Substitutions in an antibody against hemerythrin

The target is hemerythrin from Pseudomonadota, possibly a single domain of it: MSDSQSSAIPEIDIRNLVPVQRHAKIFEMVGSLKPGGAFVFINDHDPKPLHYQLEAEHPKQFSWTYLESGPHAWKIRIGKPAQ

The starting antibody Fv, with heavy (H:) and light (L:) chains each numbered sequentially, is: VH: QVQLQESGPGLVAPSQSLSITCTVSGFSLEINFVNWVRQPPGKGLEWLGMILYNDETYYNSALKSRLSISKDNSKSQVFLKMNSLHTDDTARYYCARFGNGGMDYWGQGTTVTVSS VL: DIVLTQSPASLSASVGETVTITCRASGNIDGFIAWYQQKQGKSPQLLVYYASRLLDGVPSRFSGSGSGTQYSLKINSLQPDDFGSYYCQHLSKLSTFGGGTKLEIK

Predicted complex (target, then binder):
């Protein structure tokens, strides 16, 4: 596995977490990102409040990319730019 | 700069109702959660409840029948109401923003004394 | 409802010592726990969230750890500013605080 996927992007499904837990989990993962790192999360609705909170608390520090936009699942990639 | 400030009645008689207002600045209630916590004199912290950006509310199960949390986004205010006060409800009451996976900004709190 | 049992209830220590405060949950909380410091006469301040993630600006001598039902806050090399009360909190639909630990200067 290691030689064919040297930096696979972690993916987490937060649909079974309650709102405060989704926030805590996502912001823990954001805080653990190294430059050039990223992760993907899966939500059951458009996570606009999380997006706005991320930008408010860490303006211009992270990228936010929709990989899937409903109607049943939203996948978002959060990345930290390389230095 | 994120700030929260509680404003309450100070002294309230038993069996009456308590109303406390939390005025916030530096963040939007349309995208943040706010918690209420109290601390009786010389005792620990007790979580009372929370209101989410979408007005969904959660309450301490032991106090749920007496609590109501609401907000007015345009005034940047969150409201706590507690009915049927007892002297045991004497405490310092705080509001706090939920951010960074916990309550990251707190008001200074307001003391409410329930006494006849 | 999850009950958090925090121990010790009080603790005396000297500047420079290392102390550990524990928080035991009545059921698995999957790391959804935060730690707060409250200095006398002040509002609580968040130190650690999601069991082990330090809030920005918190000194690295603080560390959180644990899993399942057992969690700890460790303070290395105590400073005078570290004395006060410490609380753990389970983060869920219905949040609960531990009973607190008062950390006093010896």
């Amino acid at each position: 596995m290691s030689d064919s996927q040297s930096s696979a992007i972690p993916e987490i499904d937060i649909r079974n977490l309650v709102p405060v837990q989704r926030h805590a989990k996502i912001f823990e993962m954001v805080g653990s990102l190294k430059p050039g790192g990223a992760f993907v999360f899966i939500n059951d609705h458009d996570p606009k409040p999380l997006h706005y909170q991320l930008e408010a608390e860490h303006p211009k520090q992270f990228s936010w990319t929709y990989l899937e936009s409903g109607p049943h699942a939203w996948k978002i990639r959060i990345g930290k730019p390389a230095q | 700069q994120v700030q929260l400030q509680e404003s309450g009645p100070g002294l309230v008689a038993p069996s009456q109702s308590l109303s406390i207002t939390c005025t916030v600045s530096g963040f939007s209630l349309e995208i943040n959660f706010v918690n209420w916590v109290r601390q009786p004199p010389g005792k620990g912290l007790e979580w009372l409840g929370m209101i989410l950006y979408n007005d969904e509310t959660y309450y301490n199960s032991a106090l749920k029948s007496r609590l109501s949390i609401s907000k007015d986004n345009s005034k940047s205010q969150v409201f706590l109401k507690m009915n049927s006060l007892h002297t045991d409800d004497t405490a310092r009451y705080y509001c706090a923003r939920f951010g960074n996976g916990g309550m990251d900004y707190w008001g200074q709190g307001t003391t409410v004394t329930v006494s006849s | 409802d999850i009950v958090l049992t925090q121990s010790p209830a009080s603790l005396s220590a000297s500047v420079g010592e290392t102390v550990t405060i524990t928080c035991r949950a009545s059921g698995n909380i999957d790391g959804f726990i935060a730690w707060y410091q409250q200095k006398q006469g002040k509002s609580p301040q968040l130190l650690v969230y999601y069991a082990s993630r330090l809030l920005d600006g918190v000194p690295s001598r603080f560390s959180g750890s644990g899993s399942g039902t057992q969690y700890s806050l460790k303070i290395n090399s105590l400073q005078p500013d570290d004395f006060g009360s410490y609380y753990c909190q389970h983060l869920s639909k219905l949040s609960t605080f531990g009973g607190g630990t008062k950390l006093e200067i010896k």

All structures and changes in binding here are computed predictions, not measurements.

Problem: What does tryptophan in place of L:Phe32, in CDR-L1, do to the starting design?

Solution: It is expected to reduce affinity. Phenylalanine rests against the target's Leu17, Gln21 and Ala24. Tryptophan keeps these contacts and adds Lys25, but L:Tyr49 loses target Phe27, so the larger ring may disturb the surrounding fit. The starting design remains the parent.

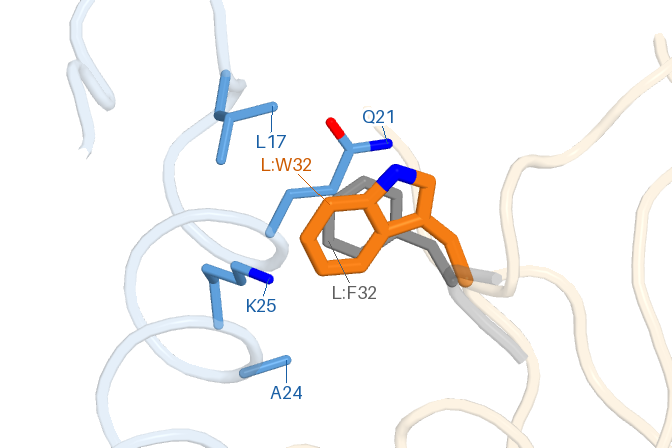
Tryptophan in place of L:Phe32 near target Leu17, Gln21, Ala24 and Lys25, with the old side chain gray, the new one orange and target residues blue. Only one of the repeated predictions is pictured each time, with dashes for its possible hydrogen bonds; a bond that most other predictions lack is treated as absent in the text.

Problem: How does tyrosine in place of H:Asn32, in CDR-H1, fare?

Solution: It is predicted to be advantageous. Asparagine only grazes target Gln53, whereas tyrosine packs against it and hydrogen-bonds to Glu57, probably thanks to its long ring and polar tip. H:Asn100 and L:Arg53 also gain hydrogen bonds, to target Glu57 and Ser32 respectively, though H:Ile31 loses Pro49. This design becomes the parent.

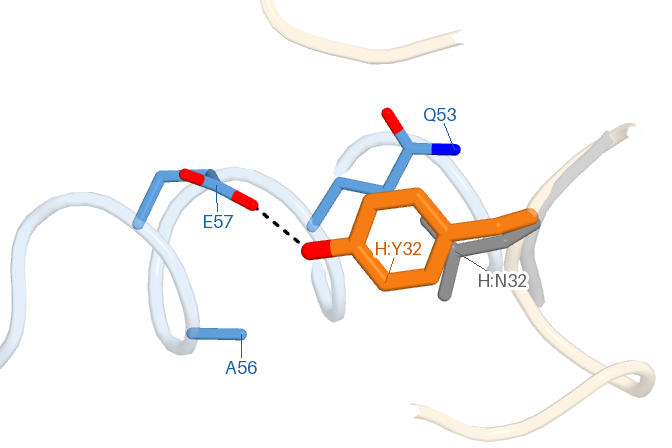
Tyrosine in place of H:Asn32, with target Gln53, Ala56 and Glu57.

Problem: What about asparagine in place of L:Phe32?

Solution: The predicted effect is negative. The parent's ring covers target Leu17, Gln21, Ala24 and Lys25, but asparagine holds only Gln21. L:Tyr50 picks up Ala24, yet a small polar group seems a poor match for this partly hydrophobic patch. Phenylalanine stays.

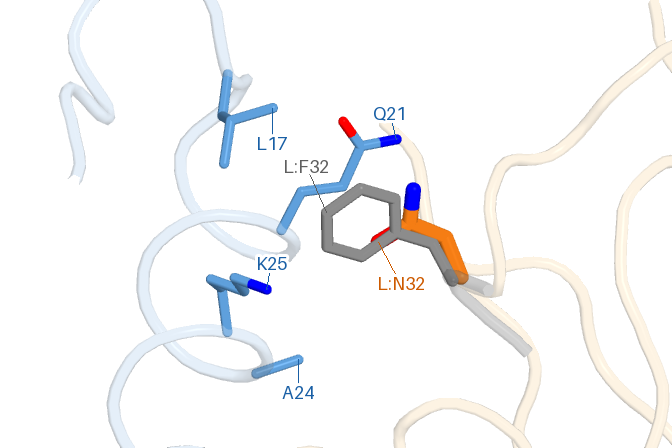
Asparagine in place of L:Phe32, with target Leu17, Gln21, Ala24 and Lys25.

Problem: What happens with tyrosine in place of both H:Ile31 and H:Asn100, isoleucine in place of H:Phe98, and lysine in place of L:Tyr50?

Solution: Together they are expected to enhance affinity. H:Tyr31 reaches target Pro49. In CDR-H3, H:Tyr100 retains the hydrogen bond to target Glu57, packs against Phe27 and Glu57, and bonds backbone to backbone with Ala24, while H:Ile98 keeps Val20 but gives up His23. In CDR-L2, L:Lys50 trades a hydrogen bond to target Lys25 for a salt bridge with Glu28, despite Lys25's like charge. This round cannot apportion the credit, and all four substitutions pass into the new parent.

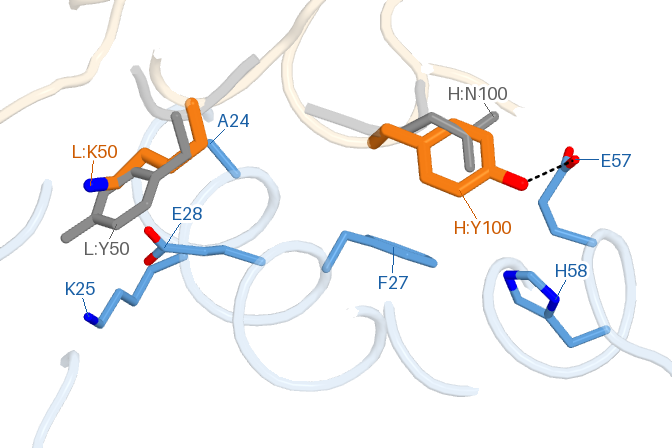
Tyrosine in place of H:Asn100 and lysine in place of L:Tyr50, with target Ala24, Lys25, Phe27, Glu28, Glu57 and His58.

Problem: What follows from glutamate in place of H:Tyr53, with leucine in place of H:Tyr100, H:Gly101 and L:Phe32?

Solution: The set is predicted to be very damaging and is dropped. H:Glu53 still meets target Pro49, and H:Leu101 packs against Ala24. However, H:Leu100 loses the hydrogen bonds to target Ala24 and Glu57, and L:Leu32 leaves Leu17 and Ala24. Any of these changes could contribute.

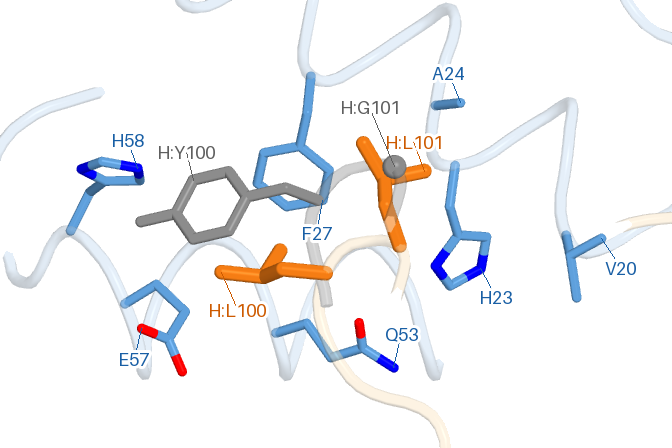
Leucine in place of H:Tyr100 and H:Gly101, with target Val20, His23, Ala24, Phe27, Gln53, Glu57 and His58.

Problem: What is the effect of isoleucine in place of H:Tyr31 alone?

Solution: This reversal is expected to reduce affinity. Isoleucine touches target Tyr52 and Gln53 but loses Pro49 and the backbone hydrogen bond to Gln53, and H:Tyr32 slips off Tyr52. New hydrogen bonds from CDR-H3 apparently do not compensate. Tyrosine stays, perhaps favored because its flat ring spans the target's proline and tyrosine.

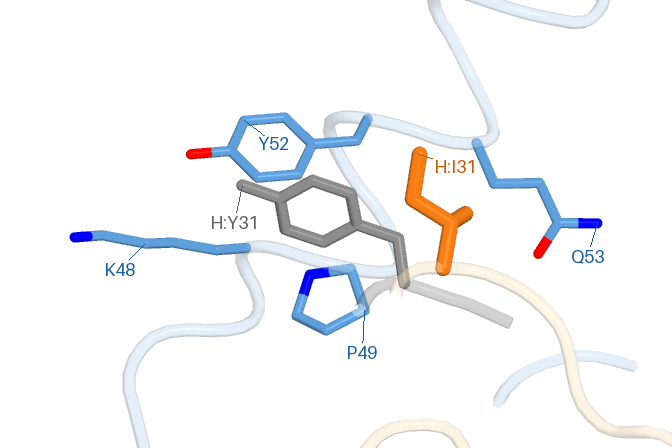
Isoleucine in place of H:Tyr31, with target Lys48, Pro49, Tyr52 and Gln53.

Problem: How does the parent respond to leucine in place of H:Tyr31 and H:Gly101, phenylalanine in place of H:Tyr32, and histidine in place of L:Asp56?

Solution: The predicted effect is strongly negative, so the parent stands. H:Leu31 and H:Phe32 preserve their predecessors' contacts, while H:Leu101 and L:His56 find no lasting partner. Target Glu57 loses its salt bridge with H:Arg97 and its hydrogen bond with H:Tyr100, which suggests a disturbed CDR-H3.

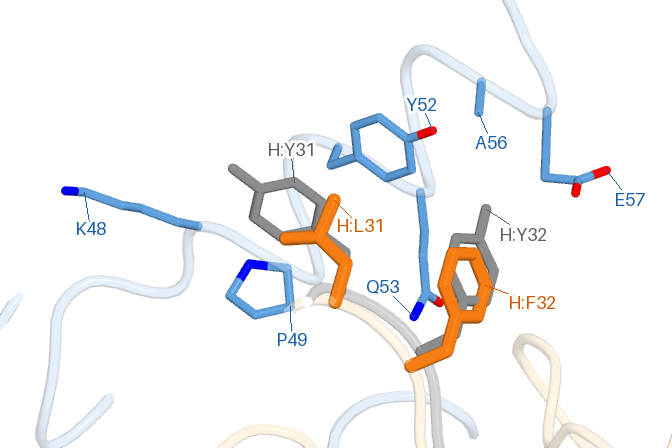
Leucine in place of H:Tyr31 and phenylalanine in place of H:Tyr32, with target Lys48, Pro49, Tyr52, Gln53, Ala56 and Glu57.

Problem: Does aspartate in place of L:Ser92, in CDR-L3, change anything?

Solution: It is predicted to be tolerated, with no clear gain. Both residues merely brush target Val18, Val20 and Gln21, so the new charge probably has little to act on. Serine is retained.

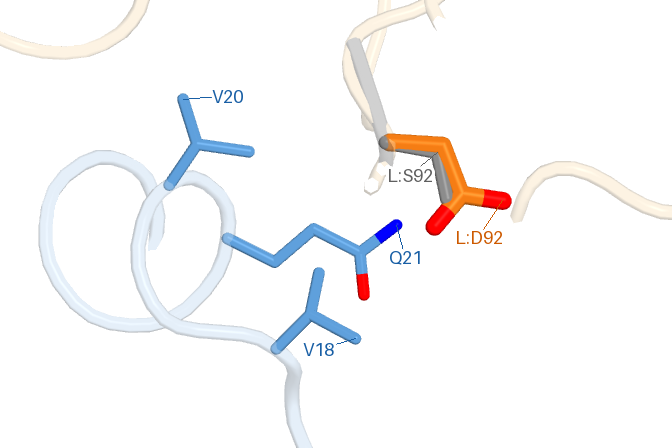
Aspartate in place of L:Ser92, with target Val18, Val20 and Gln21.

Problem: And leucine in place of L:His90, in the same loop?

Solution: The predicted effect is neutral. A faint contact with target Gln21 disappears, and H:Met50 gains one with Val20. The position appears peripheral to the interface, and the parent keeps histidine.

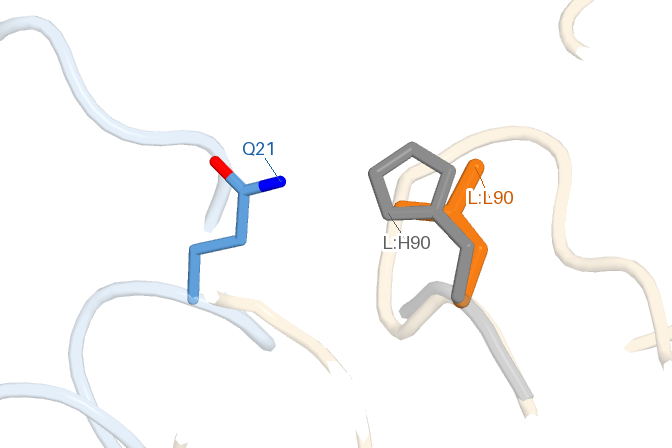
Leucine in place of L:His90, with target Gln21.

Problem: What comes of lysine in place of H:Asp104, glutamine in place of L:Phe32, aspartate in place of L:Arg53, and isoleucine in place of L:Ser92?

Solution: The combination is expected to reduce affinity sharply and is set aside. The variant cannot be placed reliably on the target, so its contacts are unknown. In the parent, L:Arg53 lies against target Glu28 and hydrogen-bonds to Ser32 and the Gly31 backbone. Aspartate there might repel Glu28, and glutamine removes the L:Phe32 ring. Whether lysine could help by replacing H:Asp104, a like charge near target Glu57, remains open.

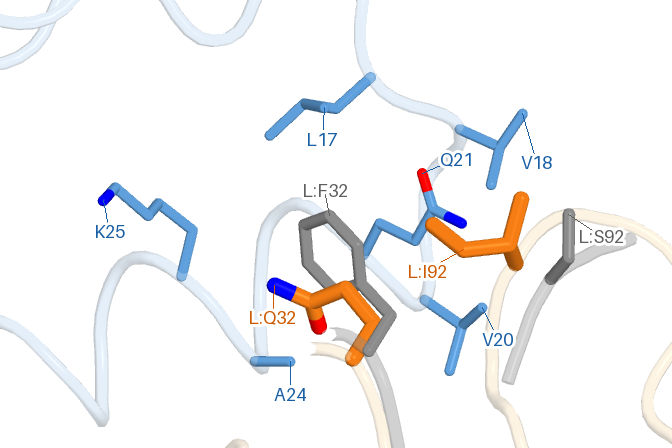
Glutamine in place of L:Phe32 and isoleucine in place of L:Ser92, laid onto the parent's pose, with target Leu17, Val18, Val20, Gln21, Ala24 and Lys25.

Problem: What does leucine in place of H:Gly101 do by itself?

Solution: It is predicted to be highly damaging. Glycine only skims target Ala24, and leucine makes no stable contact, but neighboring H:Tyr100 loses its hydrogen bonds to Ala24 and Glu57. The loop probably needs glycine's small size or backbone freedom, which may also help explain the two earlier sets containing this leucine. Glycine stays.

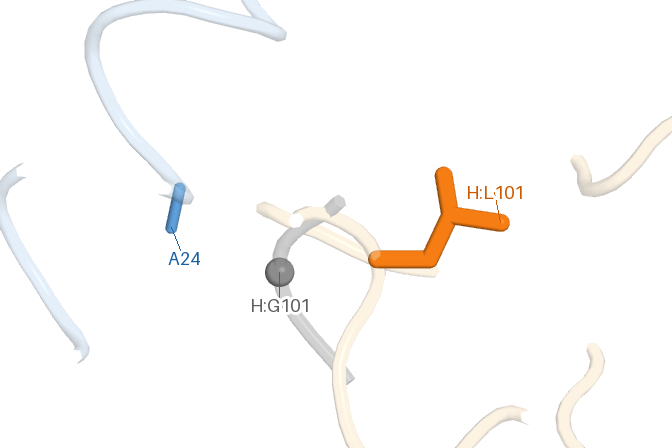
Leucine in place of H:Gly101, with target Ala24.

Problem: What results from isoleucine in place of H:Tyr31, aspartate in place of H:Phe33, leucine in place of H:Ile98, and tyrosine in place of L:Lys50?

Solution: The predicted effect is large and negative, leaving the parent unchanged. H:Ile31 again misses target Pro49. H:Asp33 largely abandons Pro19 and Val20, a nonpolar patch unlikely to welcome a charge, while H:Leu98 holds Val20. L:Tyr50 regains the hydrogen bond to target Lys25 but forfeits the Glu28 salt bridge. Only the isoleucine has been tested alone.

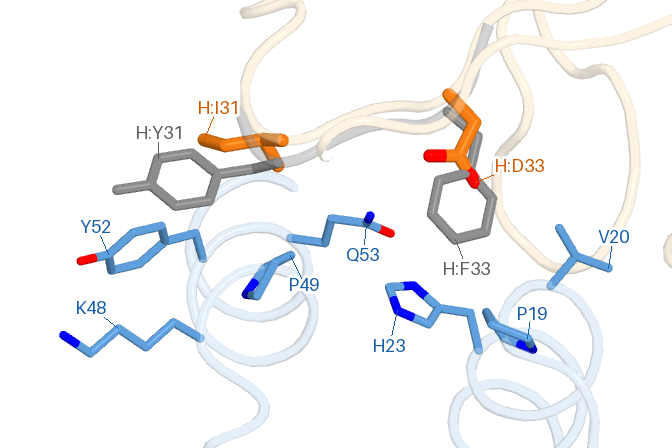
Isoleucine in place of H:Tyr31 and aspartate in place of H:Phe33, with target Pro19, Val20, His23, Lys48, Pro49, Tyr52 and Gln53.

Problem: How does leucine in place of H:Phe33, in CDR-H1, compare with the parent?

Solution: Affinity is expected to stay about the same. Leucine loses target Pro19 but still covers Val20, suggesting that hydrophobic contact there matters more than an aromatic ring. The parent keeps phenylalanine.

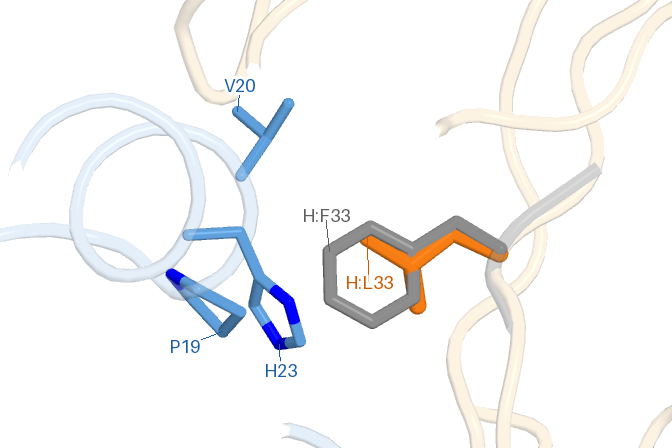
Leucine in place of H:Phe33, with target Pro19, Val20 and His23.

Problem: What about lysine in place of H:Tyr32, tyrosine in place of H:Phe33, histidine in place of L:Asp56, and glycine in place of L:Ser92?

Solution: These are expected to reduce affinity greatly, and none is kept. H:Lys32 forms a salt bridge with target Glu57 but leaves Tyr52, and H:Tyr33 adds His23. The light-chain positions have little contact before or after. Meanwhile, the backbone hydrogen bonds from H:Tyr31 to target Gln53 and from H:Tyr100 to Ala24 vanish, possibly outweighing the gains.

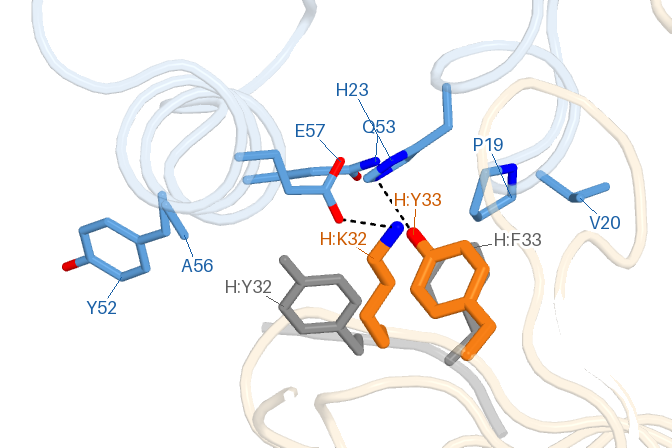
Tyrosine in place of H:Phe33 and lysine in place of H:Tyr32, with target Pro19, Val20, His23, Tyr52, Gln53, Ala56 and Glu57.

Problem: What does histidine in place of H:Tyr32 do?

Solution: It is predicted to be damaging, so tyrosine stays. Both rings pack against target Tyr52 and Gln53. Elsewhere, L:Lys93 loses target Val18 while other contacts form, and these shifts do not clearly explain the result.

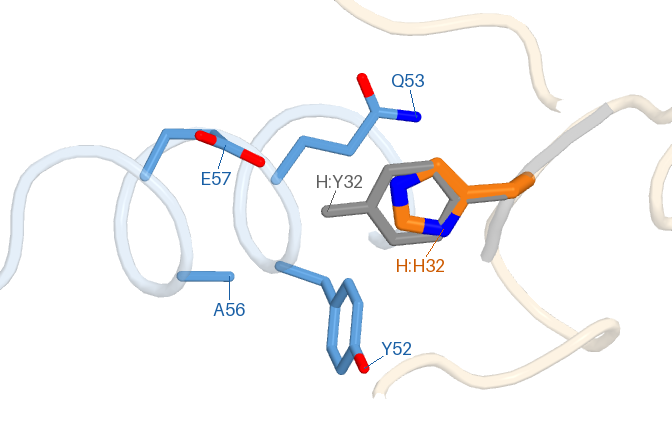
Histidine in place of H:Tyr32, with target Tyr52, Gln53, Ala56 and Glu57.

The best design is the parent from round four, carrying H:Tyr31, H:Tyr32, H:Ile98, H:Tyr100 and L:Lys50. Its modelled interface is confident, and it is expected to bind better than the start: VH: QVQLQESGPGLVAPSQSLSITCTVSGFSLEYYFVNWVRQPPGKGLEWLGMILYNDETYYNSALKSRLSISKDNSKSQVFLKMNSLHTDDTARYYCARIGYGGMDYWGQGTTVTVSS VL: DIVLTQSPASLSASVGETVTITCRASGNIDGFIAWYQQKQGKSPQLLVYKASRLLDGVPSRFSGSGSGTQYSLKINSLQPDDFGSYYCQHLSKLSTFGGGTKLEIK

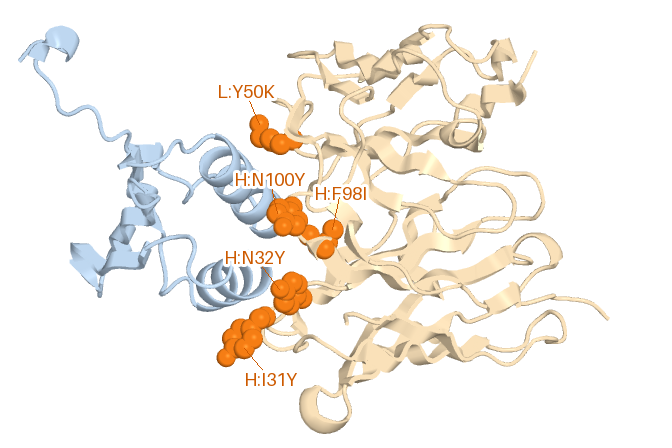
The final complex, with the target pale blue, the binder pale orange and side chains that differ from the start as orange spheres.

For this target, the predictions favor tyrosines at H:31 and H:32 over the helical surface of Pro49, Tyr52 and Gln53. They favor hydrophobic cover for target Val20, with phenylalanine or leucine at H:33, and phenylalanine at L:32 against Leu17, Gln21 and Ala24. Glycine at H:101 appears to let H:Tyr100 engage target Ala24, Phe27 and Glu57. The best design also pairs target Glu57 with H:Arg97, and Glu28 with L:Lys50 and L:Arg53, although these residues and H:Tyr100 are never varied alone.

The predictions argue against leucine at H:101, tryptophan or asparagine at L:32, isoleucine at H:31 and histidine at H:32. Acidic residues facing target Val20 or Glu28 also look risky, on evidence from combined substitutions only. The single changes at L:90 and L:92 make little predicted difference.